Substitutions in a minibinder against gamma-glutamylcyclotransferase

A loop phenylalanine stood out in the binding site on gamma-glutamylcyclotransferase from Arcticibacterium luteifluviistationis, its ring lying against two helices of a 76-residue minibinder. All structures and changes in binding described here were computed, not measured.

Target sequence: MSLLFVYGTLMKKYKPNEWSAFLQKNATYVGEASVEGKLYRIDFYPGLVKAEGTVYGEVYKLHEPELVLPRLDDYEDFRPDNLDDSLYLRENVEVKMLHNQKKKTSLIYYFNKSVKYYSEITSGRFSPL

Starting binder: YSLGISREEFRKEMREAAERLEAVEYSDRIKLEIAKFIADLFNKYFPGPDDPIARRIRELRENGSAKELIEALKEA

Folding the sequences together gives this model.
């Protein structure tokens, strides 16, 4: 069983797109959650980095992770054969469900490049422009 | 029935994103991936069938270098 925490363009509350539709077709929405970190605006999409802070998002239970994850990895540019040349890295993280405060282990995509030229989204909540 | 911001406002944000992308110290492959995302967004919200700028961006999205695509996005 694999959970996925999303905090950007894949969220159902973000405006509809082909990849959020793909996720909703291949996963069951579990609820809203928070994770430790800081969120940056890479202009049109967010990047999450490991740091003190709180970032909010949505958790999904993947129906067939062995089929779904390769597609999501391609979308996020996670390259397990070349981690240094990946835009995002997929890892496990502890998330906290907002409705009951229970902690769960979930997959997440961390931004893997310098955020030097980008601004923090201090609310920890991504929205479109 | 608009995109929620003016057409000119969106193009300004896209040009600034392309300028920032040109400046970052990322590899060309990473720059190309980010530039492709921006190009896809431009074409989704501004799909003019005979717009030469949009046609050029679509061509470069498929076959262009990071430098070529970023330059085209800066000019849109």
């Amino acid at each position: 069983m694999s959970l996925l925490f999303v905090y950007g363009t894949l969220m159902k509350k973000y405006k509809p797109n082909e990849w959020s539709a793909f996720l909703q077709k291949n996963a069951t929405y579990v609820g809203e959650a928070s994770v430790e970190g800081k969120l940056y605006r890479i202009d049109f999409y967010p990047g999450l980095v490991k740091a003190e802070g709180t970032v909010y998002g949505e958790v999904y239970k993947l129906h067939e992770p062995e089929l779904v994850l390769p597609r999501l990895d391609d979308y996020e540019d996670f390259r397990p054969d070349n981690l240094d040349d990946s835009l995002y890295l997929r890892e496990n993280v502890e998330v906290k469900m907002l409705h009951n405060q229970k902690k769960k282990t979930s997959l997440i995509y961390y931004f893997n490049k310098s955020v030097k030229y980008y601004s923090e989204i201090t609310s920890g909540r991504f929205s479109p422009l | 029935y608009s995109l929620g911001i003016s057409r000119e406002e969106f193009r300004k944000e896209m040009r600034e994103a392309a300028e920032r992308l040109e400046a970052v110290e990322y590899s060309d492959r990473i720059k190309l991936e980010i530039a492709k995302f921006i190009a896809d967004l431009f074409n989704k919200y501004f799909p003019g069938p005979d717009d030469p700028i949009a046609r050029r961006i679509r061509e470069l999205r498929e076959n262009g270098s990071a430098k070529e695509l970023i330059e085209a996005l800066k000019e849109a």

That residue, target Phe44, met binder Phe10 and Glu13 from helix 1 and Phe37, Ile38 and Leu41 from helix 2. Binder Arg20 and Arg29 paired with target aspartates, while the loop between the helices lay against target Lys113, Tyr117 and Tyr118. Each mutant was made from and compared with the incumbent, the best design so far. All substitutions refer to the binder.

Mutant 1 combined p.Phe10Tyr, p.Ala17Val and p.Ile34Val, and computed binding went down sharply. The original side chains had touched target Phe44, Asp43 and Leu87, respectively. The mutant could not be placed reliably, so its contacts were unknown. Crowding along helix 1 or looser packing against the leucine may have contributed.

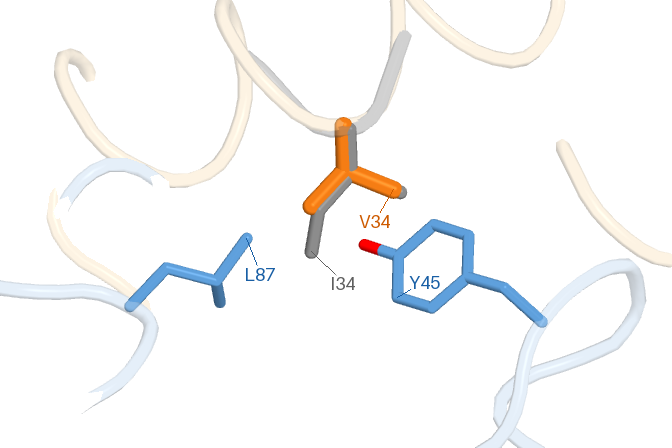
Binder p.Ile34Val is overlaid on the incumbent's pose near target Tyr45 and Leu87, with the old side chain gray, the new one orange and target residues blue. Here and below, any dashes link polar atoms that lie close in one sampled model; some don't hold up in repeat predictions, and the text doesn't count them.

With p.Met14Ile, p.Ile30Arg and p.Glu33Arg, mutant 2 had far weaker predicted binding and no dependable pose. Binder Met14 had only grazed target Phe44, and Glu33 had faced the like charge of target Asp77. Binder Ile30 had rested against target Leu87 and Lys113, where arginine would plausibly suit neither the hydrocarbon nor the positive charge.

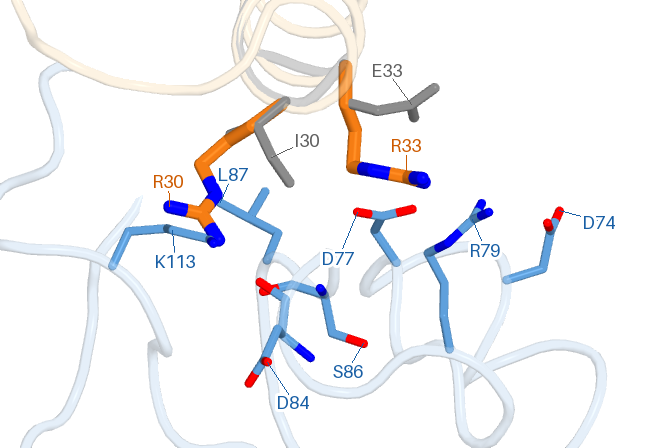
Binder p.Ile30Arg and p.Glu33Arg are overlaid near target Asp77, Leu87 and Lys113.

Mutant 3, p.Glu13Gln with p.Arg20Gly, was computed to be highly unfavorable. In helix 1, Glu13 had touched target Phe44 and Leu129, while Arg20 had formed a salt bridge to target Asp43 and leaned on Tyr117 and Tyr118. No reliable complex emerged, but glycine cannot supply those side-chain contacts and tends to destabilize helices.

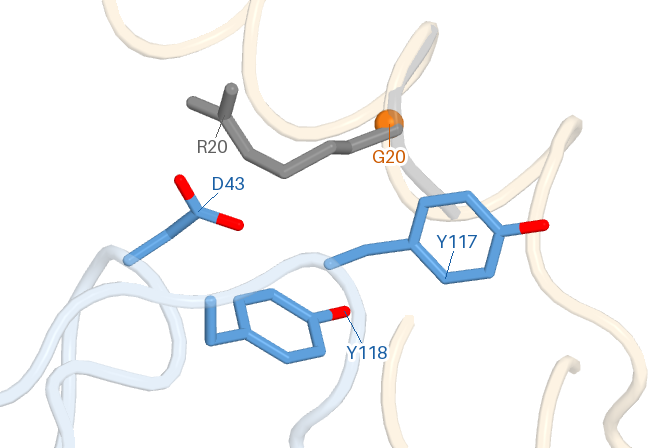
An overlay shows p.Arg20Gly beside target Asp43, Tyr117 and Tyr118.

The substitutions p.Tyr26Phe and p.Phe37Ala sent computed binding far down in mutant 4, leaving its placement uncertain. Binder Tyr26, in the loop, had touched target Lys113 and hydrogen-bonded to the Ser114 backbone. Binder Phe37 had lain against target Phe44 and Tyr45. Losing either the hydroxyl or the aromatic packing could have been responsible.

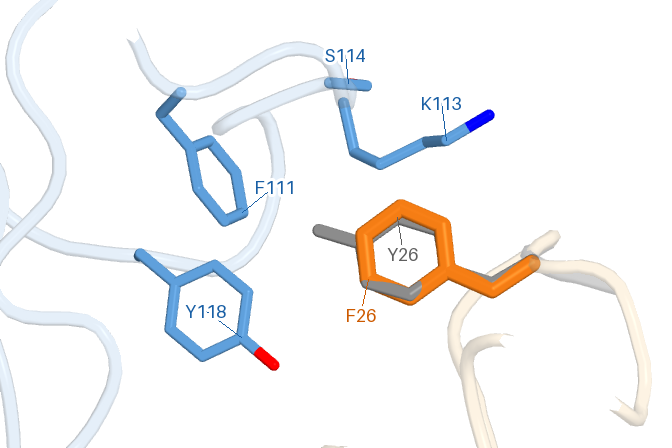
Binder p.Tyr26Phe is overlaid near target Phe111, Lys113 and Ser114.

Mutant 5 carried p.Ala17Asn, p.Val24Ala and p.Arg29Ala, and predicted binding was much weaker. Binder Arg29, early in helix 2, had formed salt bridges with target Asp77 and Asp85 and a hydrogen bond to the Asp85 backbone. New contacts could not be assigned, but alanine presumably gave these up, while trimming binder Val24 may have loosened packing against target Tyr117 and Tyr118.

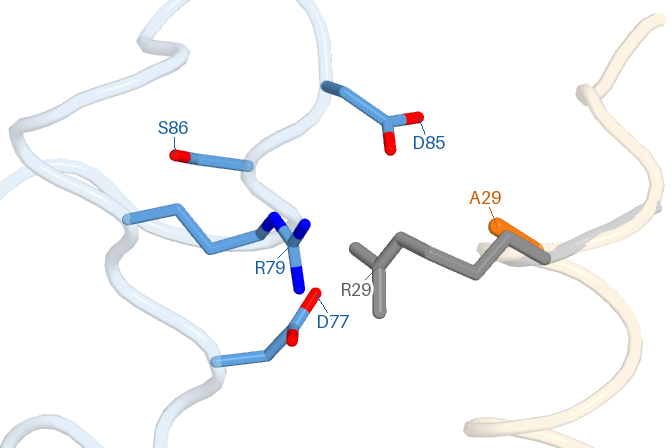
An overlay places p.Arg29Ala among target Asp77, Arg79 and Asp85.

For mutant 6, p.Ile5Tyr, p.Ala17Tyr and p.Arg29His were computed to be strongly unfavorable. The pose was unresolved. Binder Ile5 had scarcely reached target Leu129, so the likelier problems were a bulky ring beside target Asp43 and a short, mostly neutral histidine facing target Asp77 and Asp85.

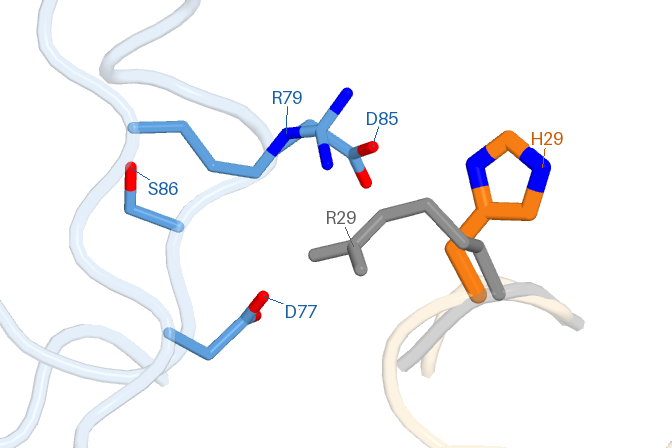
Binder p.Arg29His is overlaid beside target Asp77, Arg79 and Asp85.

In mutant 7, p.Arg20Tyr, p.Val24Phe and p.Arg29Tyr drove computed binding steeply down, and no credible pose was found. The arginines that had paired with target Asp43, Asp77 and Asp85 were both gone. Added aromatic surface apparently did not compensate, and the larger loop residue may also have crowded target Tyr117.

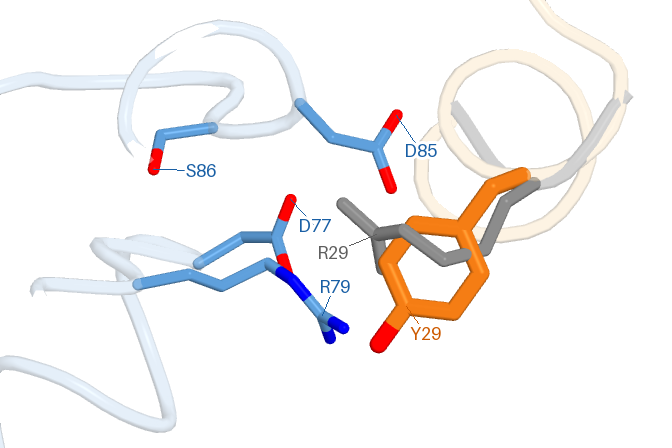
An overlay shows p.Arg29Tyr with target Asp77, Arg79 and Asp85.

Mutant 8 introduced p.Ile5Ala, p.Arg20Ile and p.Glu33Asp. Predicted binding was far weaker, with no trustworthy geometry. Isoleucine could not replace the salt bridge to target Asp43, and aspartate kept a negative charge at the position facing target Asp77, so an attraction was probably lost while a repulsion remained.

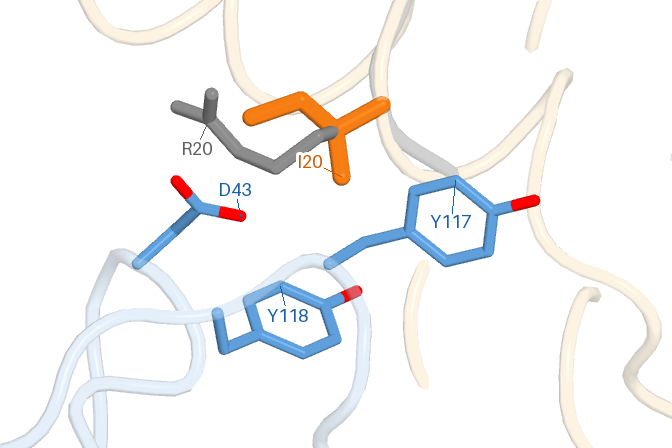
Binder p.Arg20Ile is overlaid near target Asp43, Tyr117 and Tyr118.

Together, p.Ser27Thr, p.Ile34Arg and p.Phe37Tyr were computed to be very unfavorable in mutant 9. Binder Ser27 had hydrogen-bonded to target Asp85, and binder Ile34 and Phe37 had made hydrophobic contacts. Putting a charge against target Leu87 looked the most disruptive change, although without a reliable pose the milder substitutions could not be cleared.

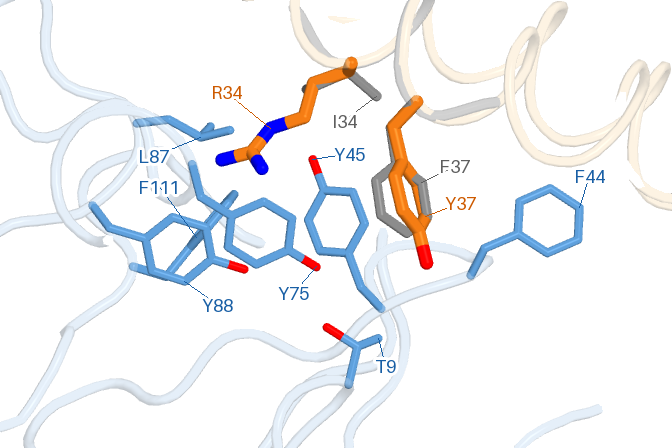
An overlay shows p.Phe37Tyr and p.Ile34Arg near target Phe44, Tyr45 and Leu87.

Mutant 10 paired p.Ala17Lys with p.Phe37His, and computed binding went down a long way. Lysine might have complemented target Asp43, but no convincing complex supported that. It may have been too large for the alanine's place, or histidine may have packed less well than phenylalanine against target Phe44 and Tyr45.

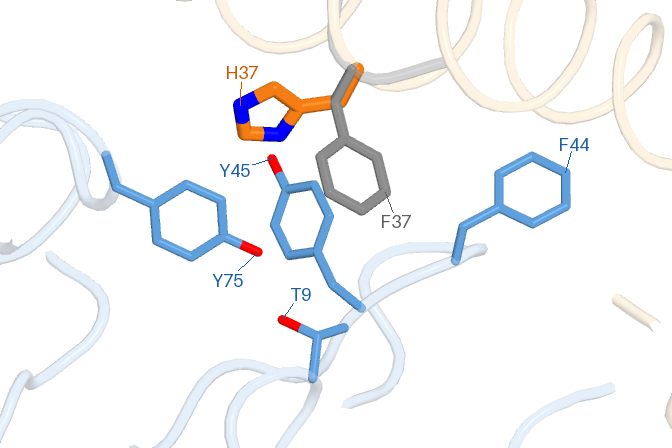
Binder p.Phe37His is overlaid among target Phe44, Tyr45 and Tyr75.

After p.Glu13Val, p.Arg20Gln and p.Arg29Asn, predicted binding was much weaker, and mutant 11 had no settled pose. Neutral amides can donate hydrogen bonds but cannot reproduce the arginines' salt bridges to the target aspartates. Valine, replacing a residue that had touched target Phe44, is also a poorer helix former.

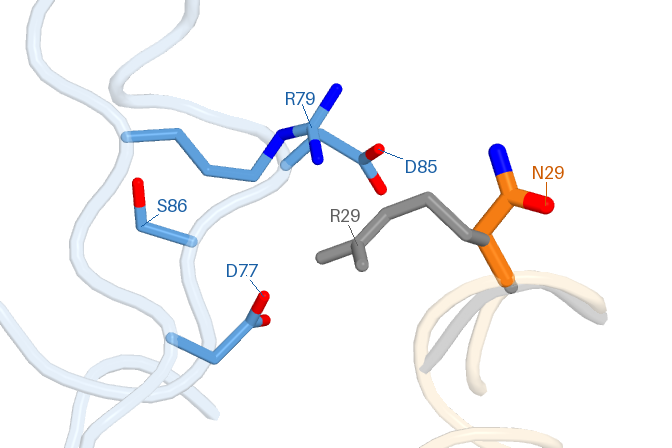
An overlay places p.Arg29Asn beside target Asp77, Arg79 and Asp85.

Mutant 12, comprising p.Arg29Ser, p.Ile34Val and p.Phe37Met, was computed to be highly unfavorable. Its contacts could not be established. Helix 2 had lost its charge opposite target Asp85, a methyl group opposite Leu87 and a ring opposite Phe44, and the cost of each could not be separated.

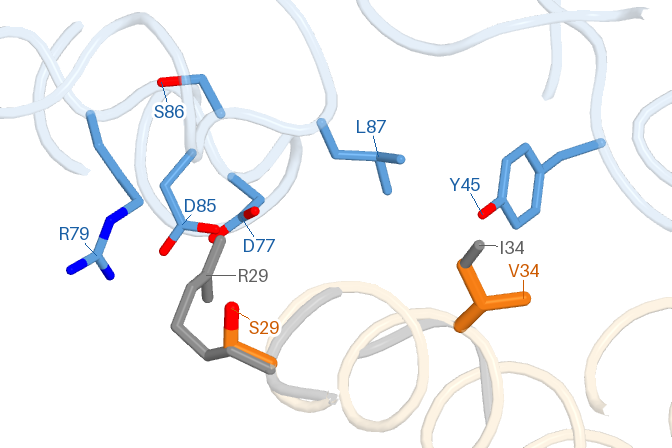
Binder p.Arg29Ser and p.Ile34Val are overlaid near target Asp77, Asp85 and Leu87.

With p.Glu13Asp, p.Arg29Glu and p.Tyr45Met, computed binding went down sharply for mutant 13, which could not be positioned with confidence. Binder Tyr45 had made no lasting target contact. The charge reversal was the more obvious suspect, since it put an acid where arginine had bridged target Asp77 and Asp85.

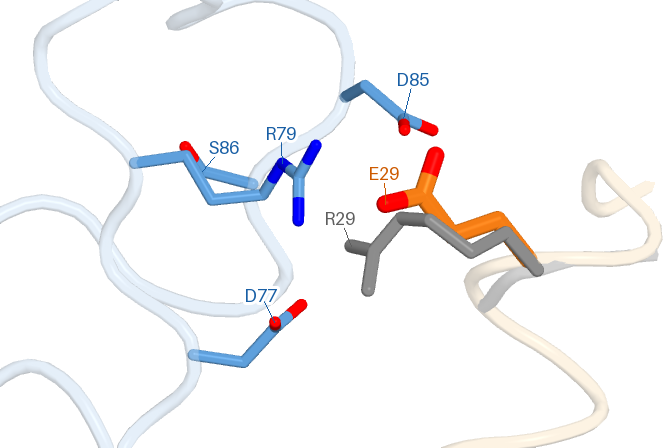
An overlay shows p.Arg29Glu among target Asp77, Arg79 and Asp85.

Mutant 14 carried p.Glu33Lys and p.Tyr45Asn, and predicted binding was stronger. Where glutamate in helix 2 had faced the like charge of target Asp77, lysine packed against that residue and hydrogen-bonded to the target Asp74 backbone. Binder position 45 had no steady contact before or after, making the lysine the likelier contributor, though it was not isolated. Arginine had offered the same charge in mutant 2, where the accompanying substitutions may have masked any benefit. Mutant 14 became the incumbent.

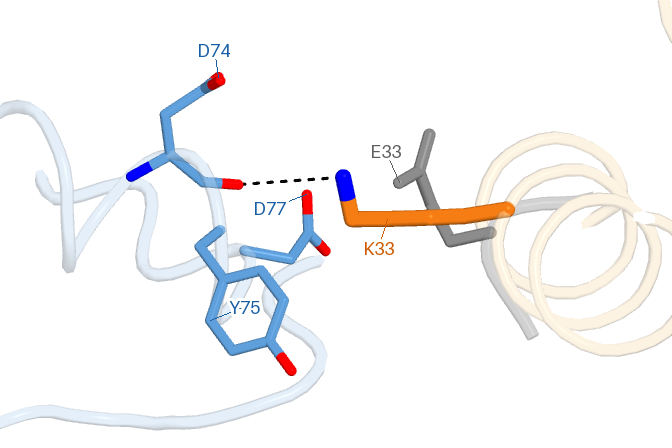
Binder p.Glu33Lys is shown with target Asp74, Tyr75 and Asp77.

Adding p.Tyr1Arg, p.Phe37Arg and p.Lys44Tyr in mutant 15 made computed binding go up. Binder Arg37 kept the phenylalanine's packing against target Tyr45 and added a backbone hydrogen bond to it. It also lay against target Tyr75, hydrogen-bonded to that backbone and formed a salt bridge with target Glu76. A long, positively charged side chain may thus have offered what alanine, tyrosine, histidine and methionine could not.

Binder Tyr44 reached target Pro16, Asn17 and Glu18, whereas the lysine had held no steady contact, so it could share the credit. Binder Arg1 found no lasting partner, and binder Ser27 lost its hydrogen bond to target Asp85. All three substitutions were carried forward.

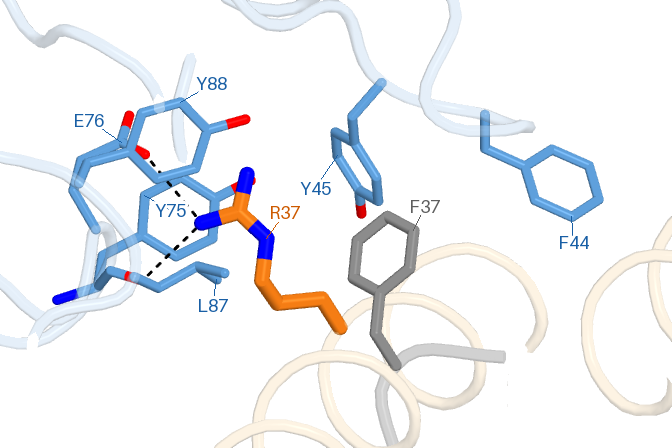
Binder p.Phe37Arg is shown among target Phe44, Tyr45, Tyr75 and Glu76.

Mutant 16 combined p.Ala17Tyr, p.Arg20Asp and p.Arg29Tyr, and predicted binding was far weaker. No reliable pose remained. Aspartate probably repelled target Asp43, the former partner of binder Arg20, while the tyrosines could have crowded target Phe44 and forfeited the salt bridges to Asp77 and Asp85. Mutant 15 stayed the incumbent.

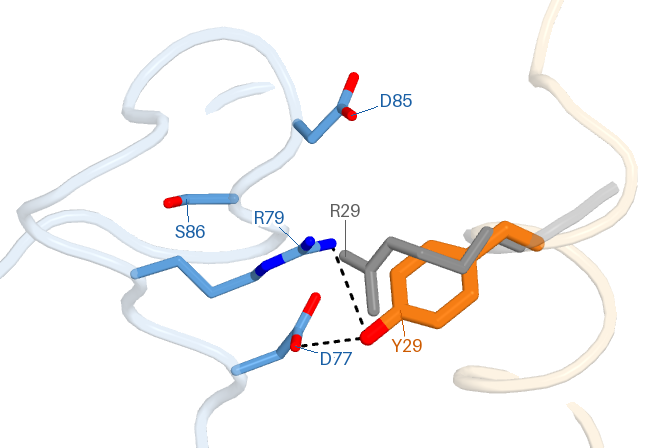
Binder p.Arg29Tyr is shown near target Asp77, Arg79 and Asp85.

In mutant 17, p.Ile5Leu, p.Glu25Tyr and p.Asn45Tyr were computed to be favorable. The two loop positions kept their contacts, Leu5 with target Leu129 and Tyr25 through a backbone hydrogen bond with target Tyr117. Binder Asn45 had only brushed target Lys15 and Pro16, but the restored tyrosine packed against Lys15 and Asn17 and hydrogen-bonded to the Lys15 backbone. Binder Leu41 also gained contact with target Asn17. The same tyrosine had been idle at the start, suggesting that its role depended on the surrounding substitutions. This mutant became the incumbent.

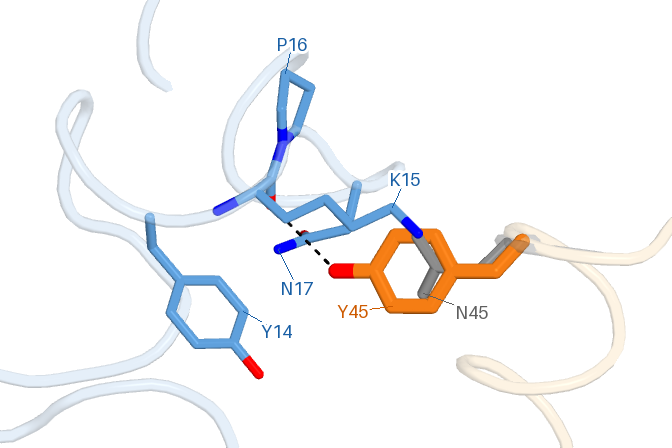
Binder p.Asn45Tyr is shown beside target Lys15, Pro16 and Asn17.

Mutant 18 introduced p.Arg20Lys, p.Ser27Tyr and p.Ile30Arg, and computed binding went far down, with no dependable pose. Lysine kept the charge opposite target Asp43 but perhaps not the geometry, and tyrosine added bulk where serine had just grazed target Asp85. As in mutant 2, arginine may have fitted poorly against target Leu87 and Lys113. None of these substitutions was kept.

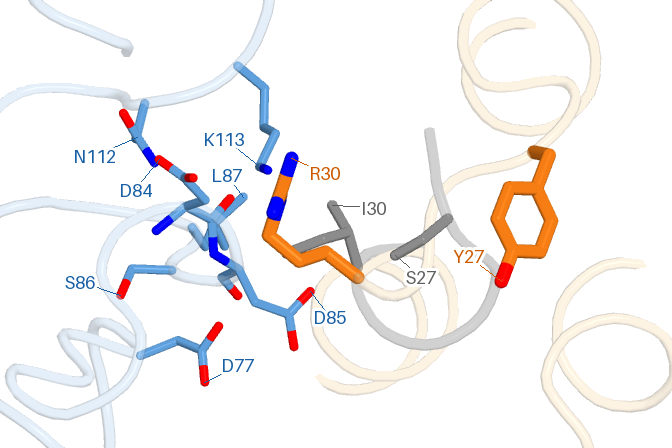
Binder p.Ile30Arg and p.Ser27Tyr are overlaid near target Asp85, Leu87 and Lys113.

The best design was mutant 17, with far stronger predicted binding than the starting binder. It carried p.Tyr1Arg, p.Ile5Leu, p.Glu25Tyr, p.Glu33Lys, p.Phe37Arg and p.Lys44Tyr, position 45 having returned to tyrosine.

Final binder: RSLGLSREEFRKEMREAAERLEAVYYSDRIKLKIAKRIADLFNYYFPGPDDPIARRIRELRENGSAKELIEALKEA

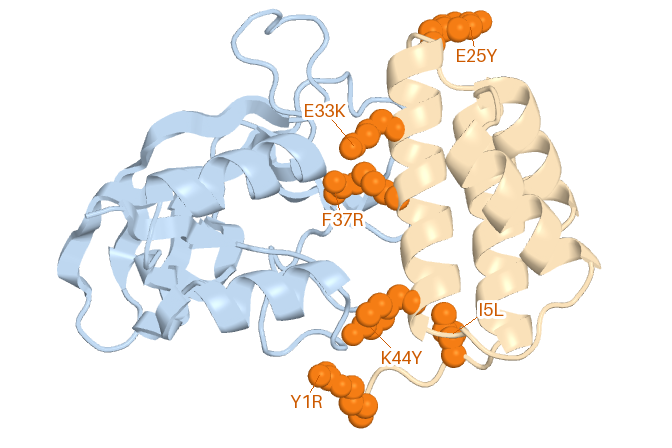
The whole final complex is shown with the target pale blue, the binder pale orange and side chains that differ from the start as orange spheres.

Against this target, the predictions favored a hydrophobic center bordered by positive charge. Binder Phe10, Met14, Ala17, Ile38 and Leu41 surrounded target Phe44, while binder Ile30 and Ile34 covered target Leu87. Long basic side chains on the binder met the target's acids, with Arg20 at Asp43, Arg29 at Asp77 and Asp85, Lys33 beside Asp77, and Arg37 at Glu76. Tyrosines suited the edges, with binder position 26 against target Lys113 and Ser114, and positions 44 and 45 along target Lys15 to Glu18.

The predictions disfavored mutants that replaced binder Arg20 or Arg29, enlarged Ala17, shortened Ile34, or put arginine at position 30 or 34. Because substitutions always came in groups, each of these lessons remained an inference. Overall, the predictions favored keeping the nonpolar core intact and adding positive charge where a long side chain had room to reach a target acid or backbone carbonyl.